# Nanobody design against a muconolactone isomerase domain protein

The target is a muconolactone isomerase domain-containing protein from Bacteroidota.

Target sequence: MNQFMVEILLPTYMSDALFAYLPQQQRVVNKLFKQGIICSYSFALNRSKIWIVFNCACKSDVADFVEQFPIAAYTDYTISELAFSEQLDYAISTMSLN

Starting nanobody, numbered sequentially along the chain: QVQLVESGGRLVQTGGSLRLSCAASGDTFGIINMGWFRQAPGKEREFVAAIIFRNDNTYYADSVAGRFTISRDNAKNTVALQMNSLKPEDTAIYYCAADVRRGPREVVEYWGQGTQVTVSS

Here is the predicted structure of the unmutated complex.
């Protein structure tokens, strides 16, 4: 298994339909997390970009997952193979947000 | 420019069925999706259903899932919304909408005039 960084570019204007797909997008992402296919998912505050780290055998597998996203038709993306990826692992349920 | 024309809105009884249609014309190259939104009096416009043109994947609001079905006629840039088991809460003006890719990161949203659906008790 190898790791890949995907950078997804969203349109400069978020249409009502694209905005309505975001809950469906999150459901797909949650499934991929549970399967261990992705290990991080980040969405820019200005809604312009998404960054994803995939655990896959090859770039073509990564592309297949990205093309099935609800938002895929709106996006352009790039895939970069990573030498490594390190993340601080927090249990979200132990983090208090006052 | 893209023109969207809805049809099929009318008065129906609770539990009834209705089929809406929307036809796209004009500069229709680059359509990403077509779908439906609705707006009830005093409420914000809300998403109902959409179909993605590239792969025919469909998406539904939770409030209509299992009761409504969106489909399209690929030859005509026409979508239909089959509405079953209608409830008074489904009463609204239903708008057809389309997103069209016009360039890199450029998507334009087009709207129809709306068609009234009224569900009586």
């Amino acid at each position: 298994m190898n790791q890949f960084m995907v950078e997804i570019l969203l349109p400069t204007y978020m249409s009502d339909a694209l905005f309505a797909y975001l809950p469906q997008q999150q459901r797909v992402v949650n499934k991929l997390f549970k399967q261990g296919i992705i290990c991080s998912y980040s969405f820019a505050l200005n809604r312009s970009k998404i960054w994803i780290v995939f655990n896959c055998a090859c770039k073509s597998d990564v592309a297949d997952f990205v093309e099935q996203f609800p938002i895929a038709a709106y996006t352009d993306y790039t895939i970069s193979e990573l030498a490594f990826s390190e993340q601080l692992d927090y249990a979200i349920s132990t983090m208090s947000l006052n | 420019q893209v023109q969207l024309v809805e049809s099929g809105g009318r008065l129906v009884q609770t539990g009834g069925s209705l089929r809406l249609s929307c036809a796209a014309s004009g500069d229709t190259f680059g359509i990403i999706n077509m779908g439906w939104f609705r707006q009830a009096p005093g409420k914000e416009r809300e998403f109902v259903a959409a179909i993605i043109f590239r792969n025919d994947n469909t998406y539904y609001a939770d409030s209509v899932a299992g009761r409504f079905t969106i489909s399209r006629d690929n030859a005509k840039n026409t979508v239909a919304l089959q509405m079953n088991s209608l409830k008074p809460e489904d009463t609204a003006i239903y708008y057809c909408a389309a997103d069209v890719r016009r360039g890199p990161r450029e998507v334009v949203e087009y709207w129809g005039q709306g068609t009234q659906v009224t569900v009586s008790s």

All structures and binding effects described here are computed predictions, not laboratory measurements.

## E109Q

In the starting design, which is the first reference for comparison, CDR3 Glu109 touches the target's Ser15 and Asp16, bonding to the Asp16 backbone despite their like charges. Placing E109Q in the reference leaves predicted binding about where it was, so the change is not kept. Gln109 retains the backbone bond and adds a hydrogen bond to the Asp16 side chain. The charge repulsion apparently costs little.

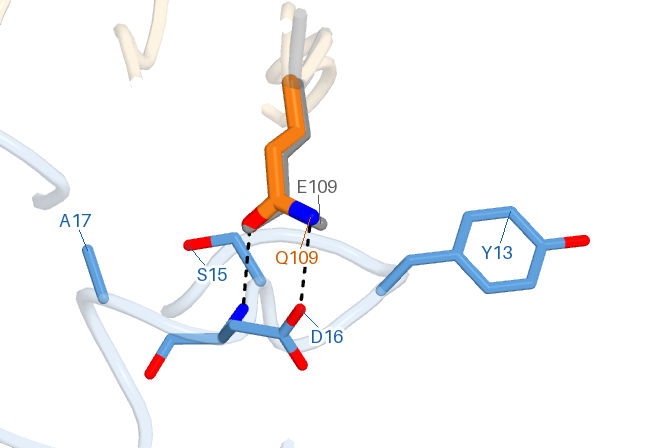
E109Q beside target Ser15 and Asp16, with the old side chain gray, the new one orange and target residues blue. Only one of the repeated predictions is pictured each time, with dashes for its possible hydrogen bonds; the description keeps to bonds found in a majority of the models.

## D99T

Asp99 in CDR3 hydrogen-bonds to the target's Ser15 and Tyr74 and rests against the tyrosine. Modelled engagement of the target wanes sharply with D99T, and the mutant cannot be placed reliably. Short, neutral threonine probably cannot replace a carboxylate that accepts bonds from both hydroxyls.

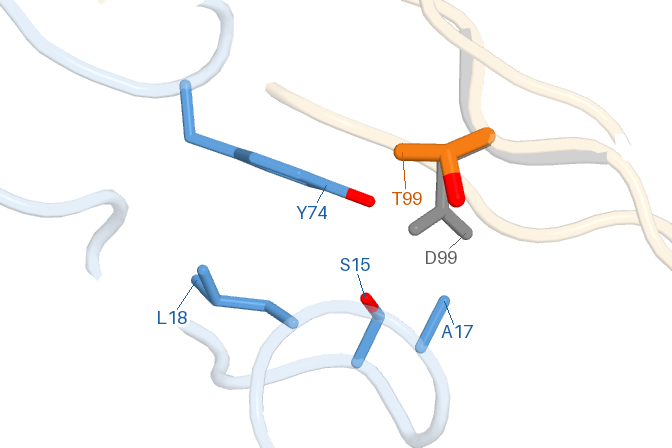
D99T laid onto the reference pose, near target Ser15 and Tyr74.

## I52T

Ile52 in CDR2 lies against the target's Tyr21. Predicted binding strength for I52T is far below the reference. Thr52 still reaches Tyr21, and binder Arg105 gains a backbone bond to target Thr12, but framework Phe47 and Trp111 lose their contacts with Tyr21 and Asp16, respectively. A smaller, polar side chain likely covers the ring less well.

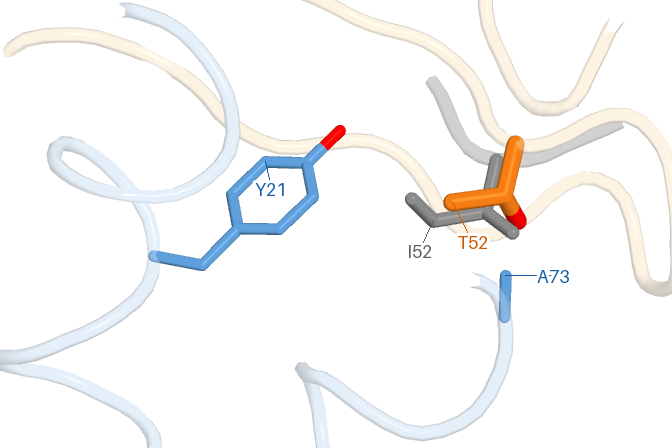
I52T with target Tyr21 and Ala73.

## A50I

Ala50, also in CDR2, sets its methyl group against target Tyr21. Following A50I, the nanobody is expected to bind much more weakly. No dependable arrangement of the complex emerges, which suggests there is too little room here for a larger side chain.

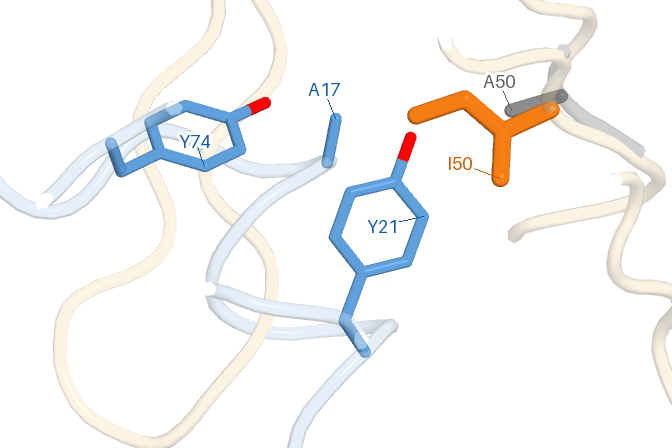
A50I laid onto the reference pose, near target Ala17, Tyr21 and Tyr74.

## D99Q

This change puts an amide in place of the binder carboxylate that links target Ser15 and Tyr74. Computed affinity drops steeply relative to the reference, and the binding position is uncertain. Glutamine can form hydrogen bonds, so polarity alone seems insufficient here.

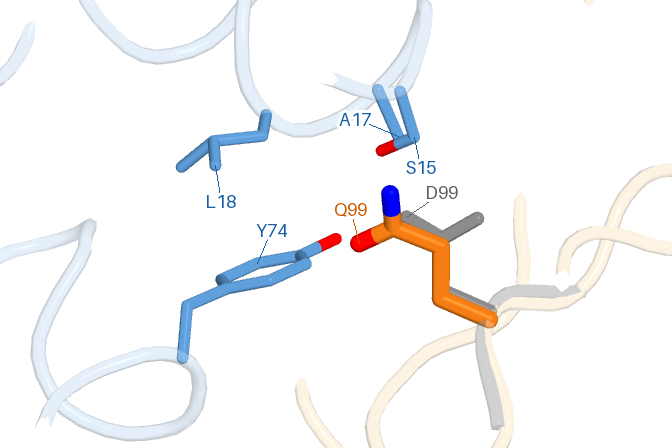
D99Q laid onto the reference pose, near target Ser15 and Tyr74.

## N33A

Asn33 in CDR1 hydrogen-bonds to the target's Tyr21 and Tyr74. N33A shifts predicted binding favorably, and this mutant becomes the reference. Ala33 only grazes the tyrosines, while binder Arg105 gains contact with target Leu9 and binder Glu109 bonds to the target's Ala17 backbone. Asparagine's bonds may not have repaid the cost of burying a polar group, or the smaller residue may let the nanobody settle better.

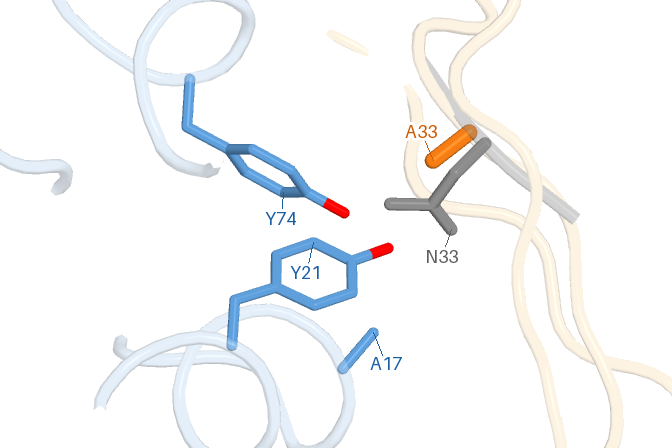
N33A with target Ala17, Tyr21 and Tyr74.

## R105F

Arg105 in CDR3 touches target Leu9, hydrogen-bonds to the Leu10 backbone and pairs main chains with Thr12. Predicted engagement falls off greatly with R105F. Phe105 keeps the Leu9 and Thr12 contacts but loses the Leu10 bond, and binder Arg101 loses its salt bridge to target Asp76. The ring's lack of a hydrogen-bond donor is a likely cause.

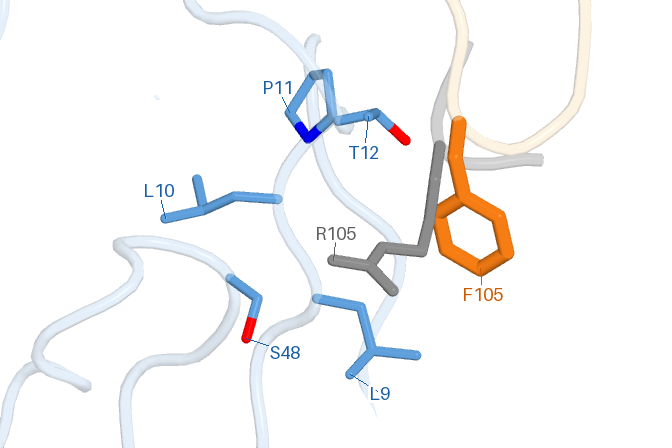
R105F beside target Leu9, Leu10 and Thr12.

## E109R

Binder Glu109 now bonds to the backbone of target Asp16 and Ala17, still close to the Asp16 charge. Modelled binding for E109R is much weaker than for the reference, with no trustworthy placement. Although arginine could complement Asp16, it may be too long, and it cannot accept backbone hydrogen bonds as glutamate and glutamine can.

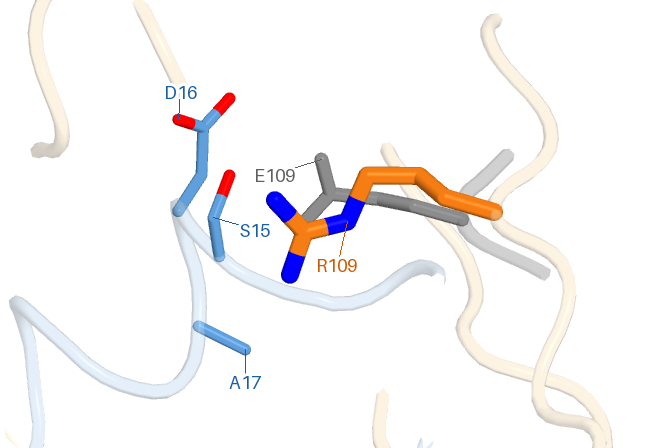
E109R near target Ser15, Asp16 and Ala17.

## D99E

Binder Asp99, bonded to target Ser15 and Tyr74, is lengthened by one carbon. After D99E, the nanobody is predicted to bind about as strongly as before, and the reference stands. Glu99 keeps the Ser15 bond and leans on Ala17 and Tyr74, though it no longer bonds to the tyrosine. Set beside glutamine, this points to the negative charge mattering more than exact length.

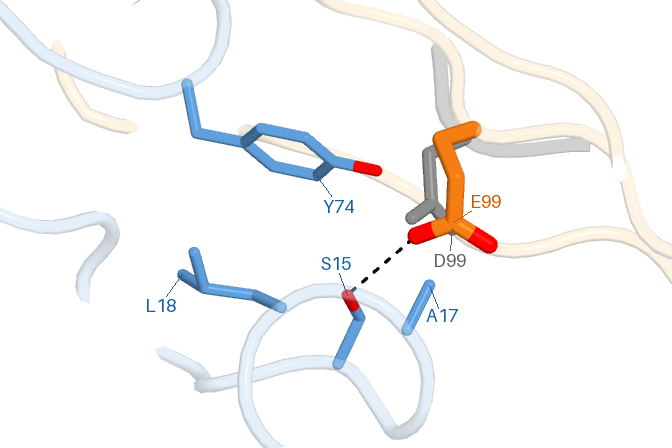
D99E with target Ser15, Ala17 and Tyr74.

## R105Y

Tyrosine replaces the binder arginine that runs along target Leu9, Leu10 and Thr12. Predicted affinity decreases relative to the reference. Tyr105 retains only the Leu9 contact, and the bridge from binder Arg101 to target Asp76 again disappears. A hydroxyl on a rigid ring seems poorly placed to bond with Leu10. The contacts do not explain why the loss is milder than with phenylalanine.

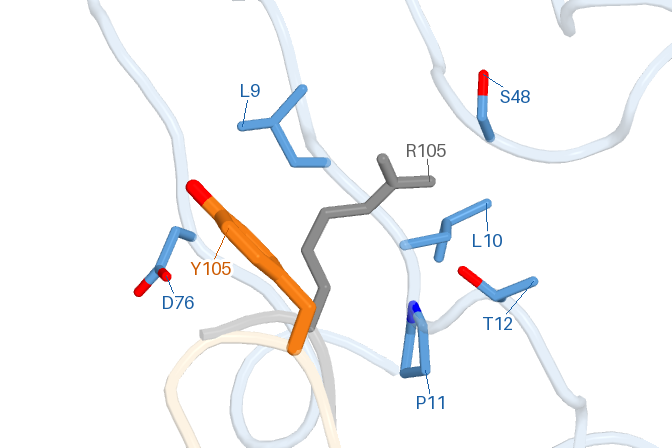
R105Y with target Leu9, Leu10, Thr12 and Asp76.

## R105D

Here binder Arg105, with its bond to the target's Leu10 backbone, gives way to a short acid. R105D shifts computed binding very unfavorably. Asp105 keeps the main-chain pairing with Thr12 and adds another bond to it, but loses Leu9 and Leu10. It probably lacks both the reach and the donor group this site favors.

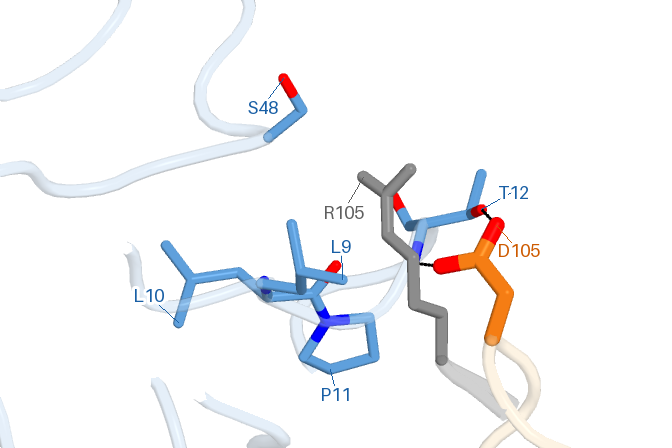
R105D beside target Leu9, Leu10 and Thr12.

## D99R

This change reverses the charge of binder Asp99, the partner of target Ser15 and Tyr74. Predicted engagement declines drastically, and the model finds no convincing way to seat the mutant. A bulky cation is presumably a poor match for a site that suits a carboxylate.

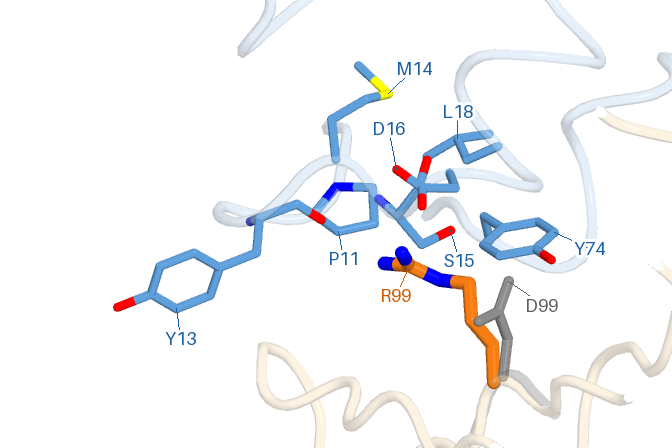
D99R laid onto the reference pose, near target Ser15, Asp16 and Tyr74.

## I32T

Ile32 in CDR1 rests on the target's Ala73 and Tyr74. Binding strength for I32T is predicted to be lower than for the reference. Thr32 touches the same residues, so the loss may come from offering them less nonpolar surface.

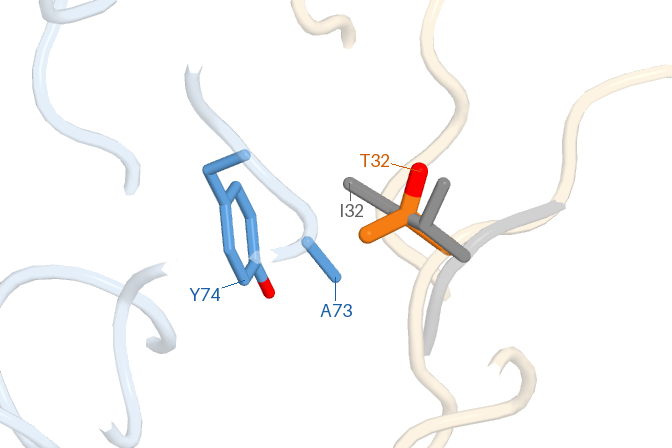
I32T with target Ala73 and Tyr74.

## I52F

An aromatic ring replaces binder Ile52, which sits against target Tyr21. Following I52F, modelled binding is weaker. Phe52 reaches Pro70 and Tyr74 as well, but binder Tyr59 loses its own contact with Tyr21. The extra bulk may crowd that neighbor, and together with I52T this suggests a preference for a medium-sized hydrophobic residue.

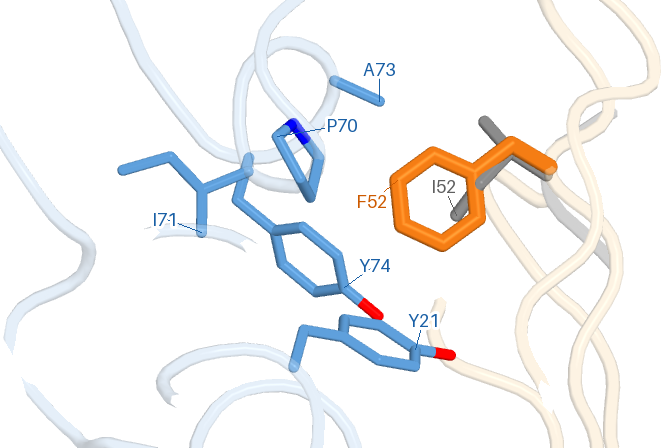
I52F among target Tyr21, Pro70 and Tyr74.

## R54K

Arg54 in CDR2 forms a salt bridge with target Glu67, bonds to its backbone and touches Ala72 and Ala73. With R54K, predicted affinity increases, and the mutant becomes the reference. Lys54 keeps only the salt bridge. The charge pair seems sufficient, but the contacts do not account for the gain.

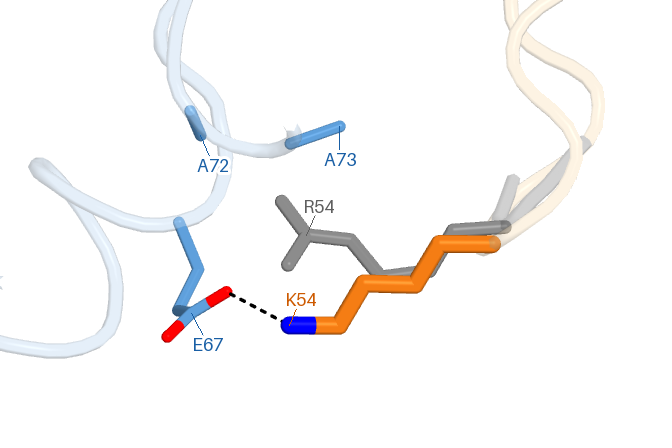
R54K with target Glu67, Ala72 and Ala73.

## Y59N

Tyr59 in CDR2 lies across the target's Tyr21, Gln24 and Pro70. Adding Y59N to the reference improves predicted binding, and the change is carried forward. Asn59 still touches Tyr21 and bonds to the Ala20 backbone. Binder Ala50 and Asn57 gain backbone bonds to Tyr21, and Asn57 also bonds to Gln24. Binder Phe47 loses its Tyr21 contact, and Glu109 its Ala17 bond. Removing the ring plausibly lets CDR2 approach the target helix more closely.

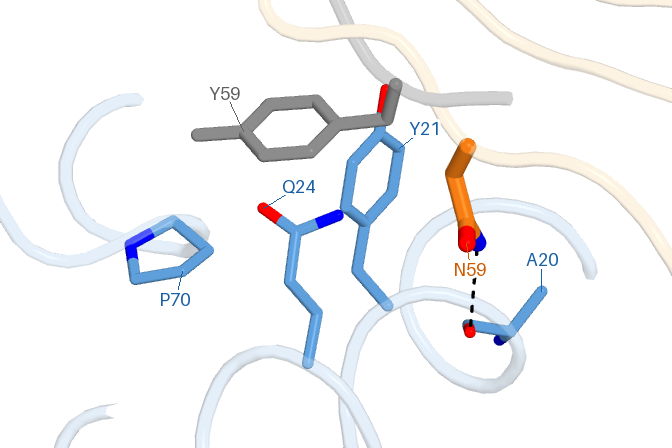
Y59N with target Ala20, Tyr21, Gln24 and Pro70.

## A50K

Binder Ala50 now both touches target Tyr21 and bonds to it through the backbone. Computed engagement wanes severely with A50K, and the complex has no well-defined geometry. As with isoleucine, space is the likely problem, perhaps compounded by burying a charge.

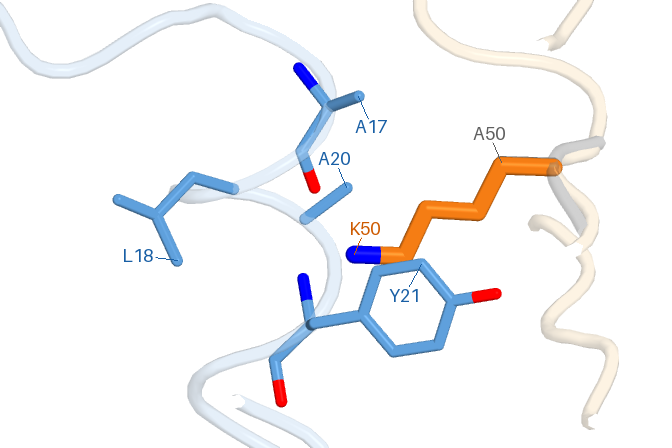
A50K laid onto the reference pose, near target Ala17, Ala20 and Tyr21.

## R105Q

In the current reference, binder Arg105 touches target Leu9 and Thr12 and hydrogen-bonds with Leu10, Thr12 and Asp76. Predicted binding for R105Q is roughly level with the reference, so arginine stays. Gln105 preserves the Leu9 contact and the bonds to the Leu10 and Thr12 backbone. It is the only replacement tried that keeps the Leu10 bond, suggesting that a flexible donor matters more than positive charge.

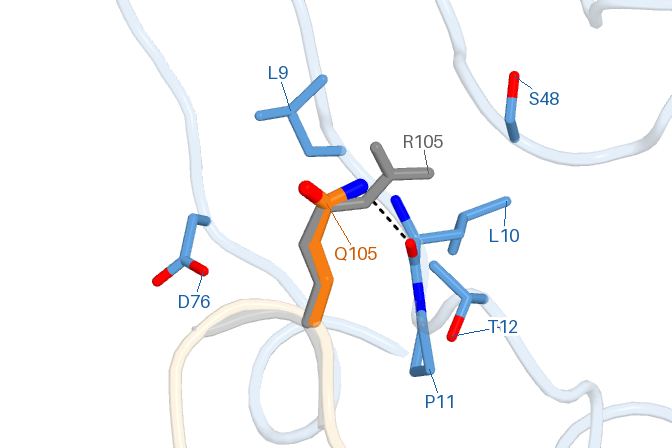
R105Q with target Leu9, Leu10, Thr12 and Asp76.

## D99P

Proline replaces binder Asp99, still bonded to target Ser15 and Tyr74. After D99P, binding is expected to be far weaker, and the mutant's position is unresolved. Proline removes the carboxylate and may also distort the base of CDR3.

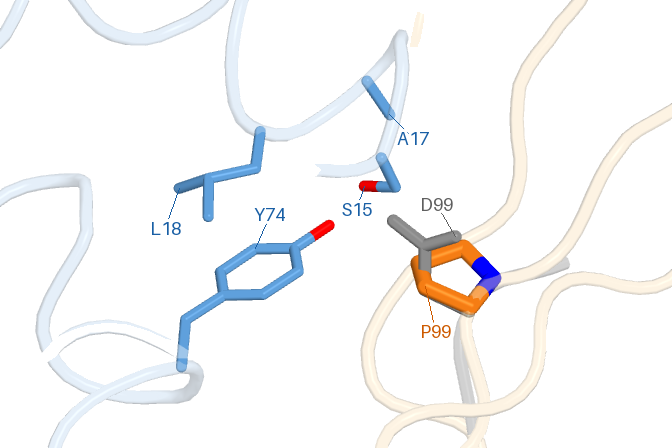
D99P laid onto the reference pose, near target Ser15 and Tyr74.

## The resulting design

The best design carries N33A, R54K and Y59N. It is predicted to bind far better than the starting nanobody, with a confidently modelled interface.

Final sequence: QVQLVESGGRLVQTGGSLRLSCAASGDTFGIIAMGWFRQAPGKEREFVAAIIFKNDNTNYADSVAGRFTISRDNAKNTVALQMNSLKPEDTAIYYCAADVRRGPREVVEYWGQGTQVTVSS

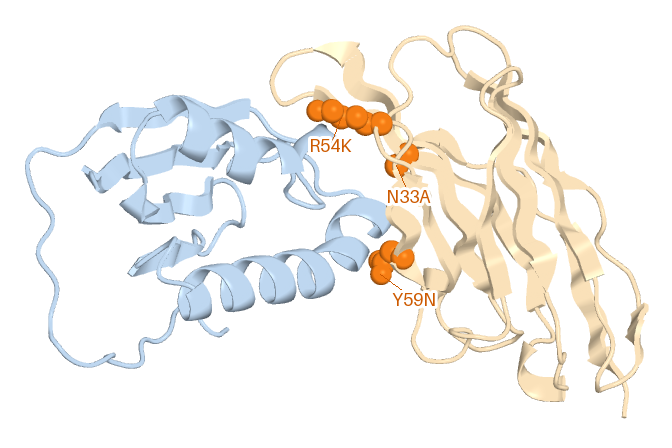
The final complex, with the target pale blue, the nanobody pale orange and the changed side chains as orange spheres.

## What the target wants from a binder

The predictions favor a close fit around the target's Tyr21 and Tyr74: alanine at binder positions 33 and 50, isoleucine at 32 and 52, and asparagine over tyrosine at 59. They also favor an acid at 99 facing target Ser15, and a long, flexible donor at 105, arginine or glutamine, for the Leu10 backbone. Lysine at 54 is preferred opposite target Glu67, while 109 accepts glutamate or glutamine beside Asp16.

Binder Phe37, Phe47, Asn57, Thr58, Arg101 and Val107 also contact the target in the final model, but were never varied.

The predictions disfavor bulk at 50, threonine at 32 or 52, phenylalanine at 52, loss of the acid at 99, aromatic residues or aspartate at 105, and arginine at 109. Extra contacts alone are a poor guide, since all three retained changes make a side chain smaller.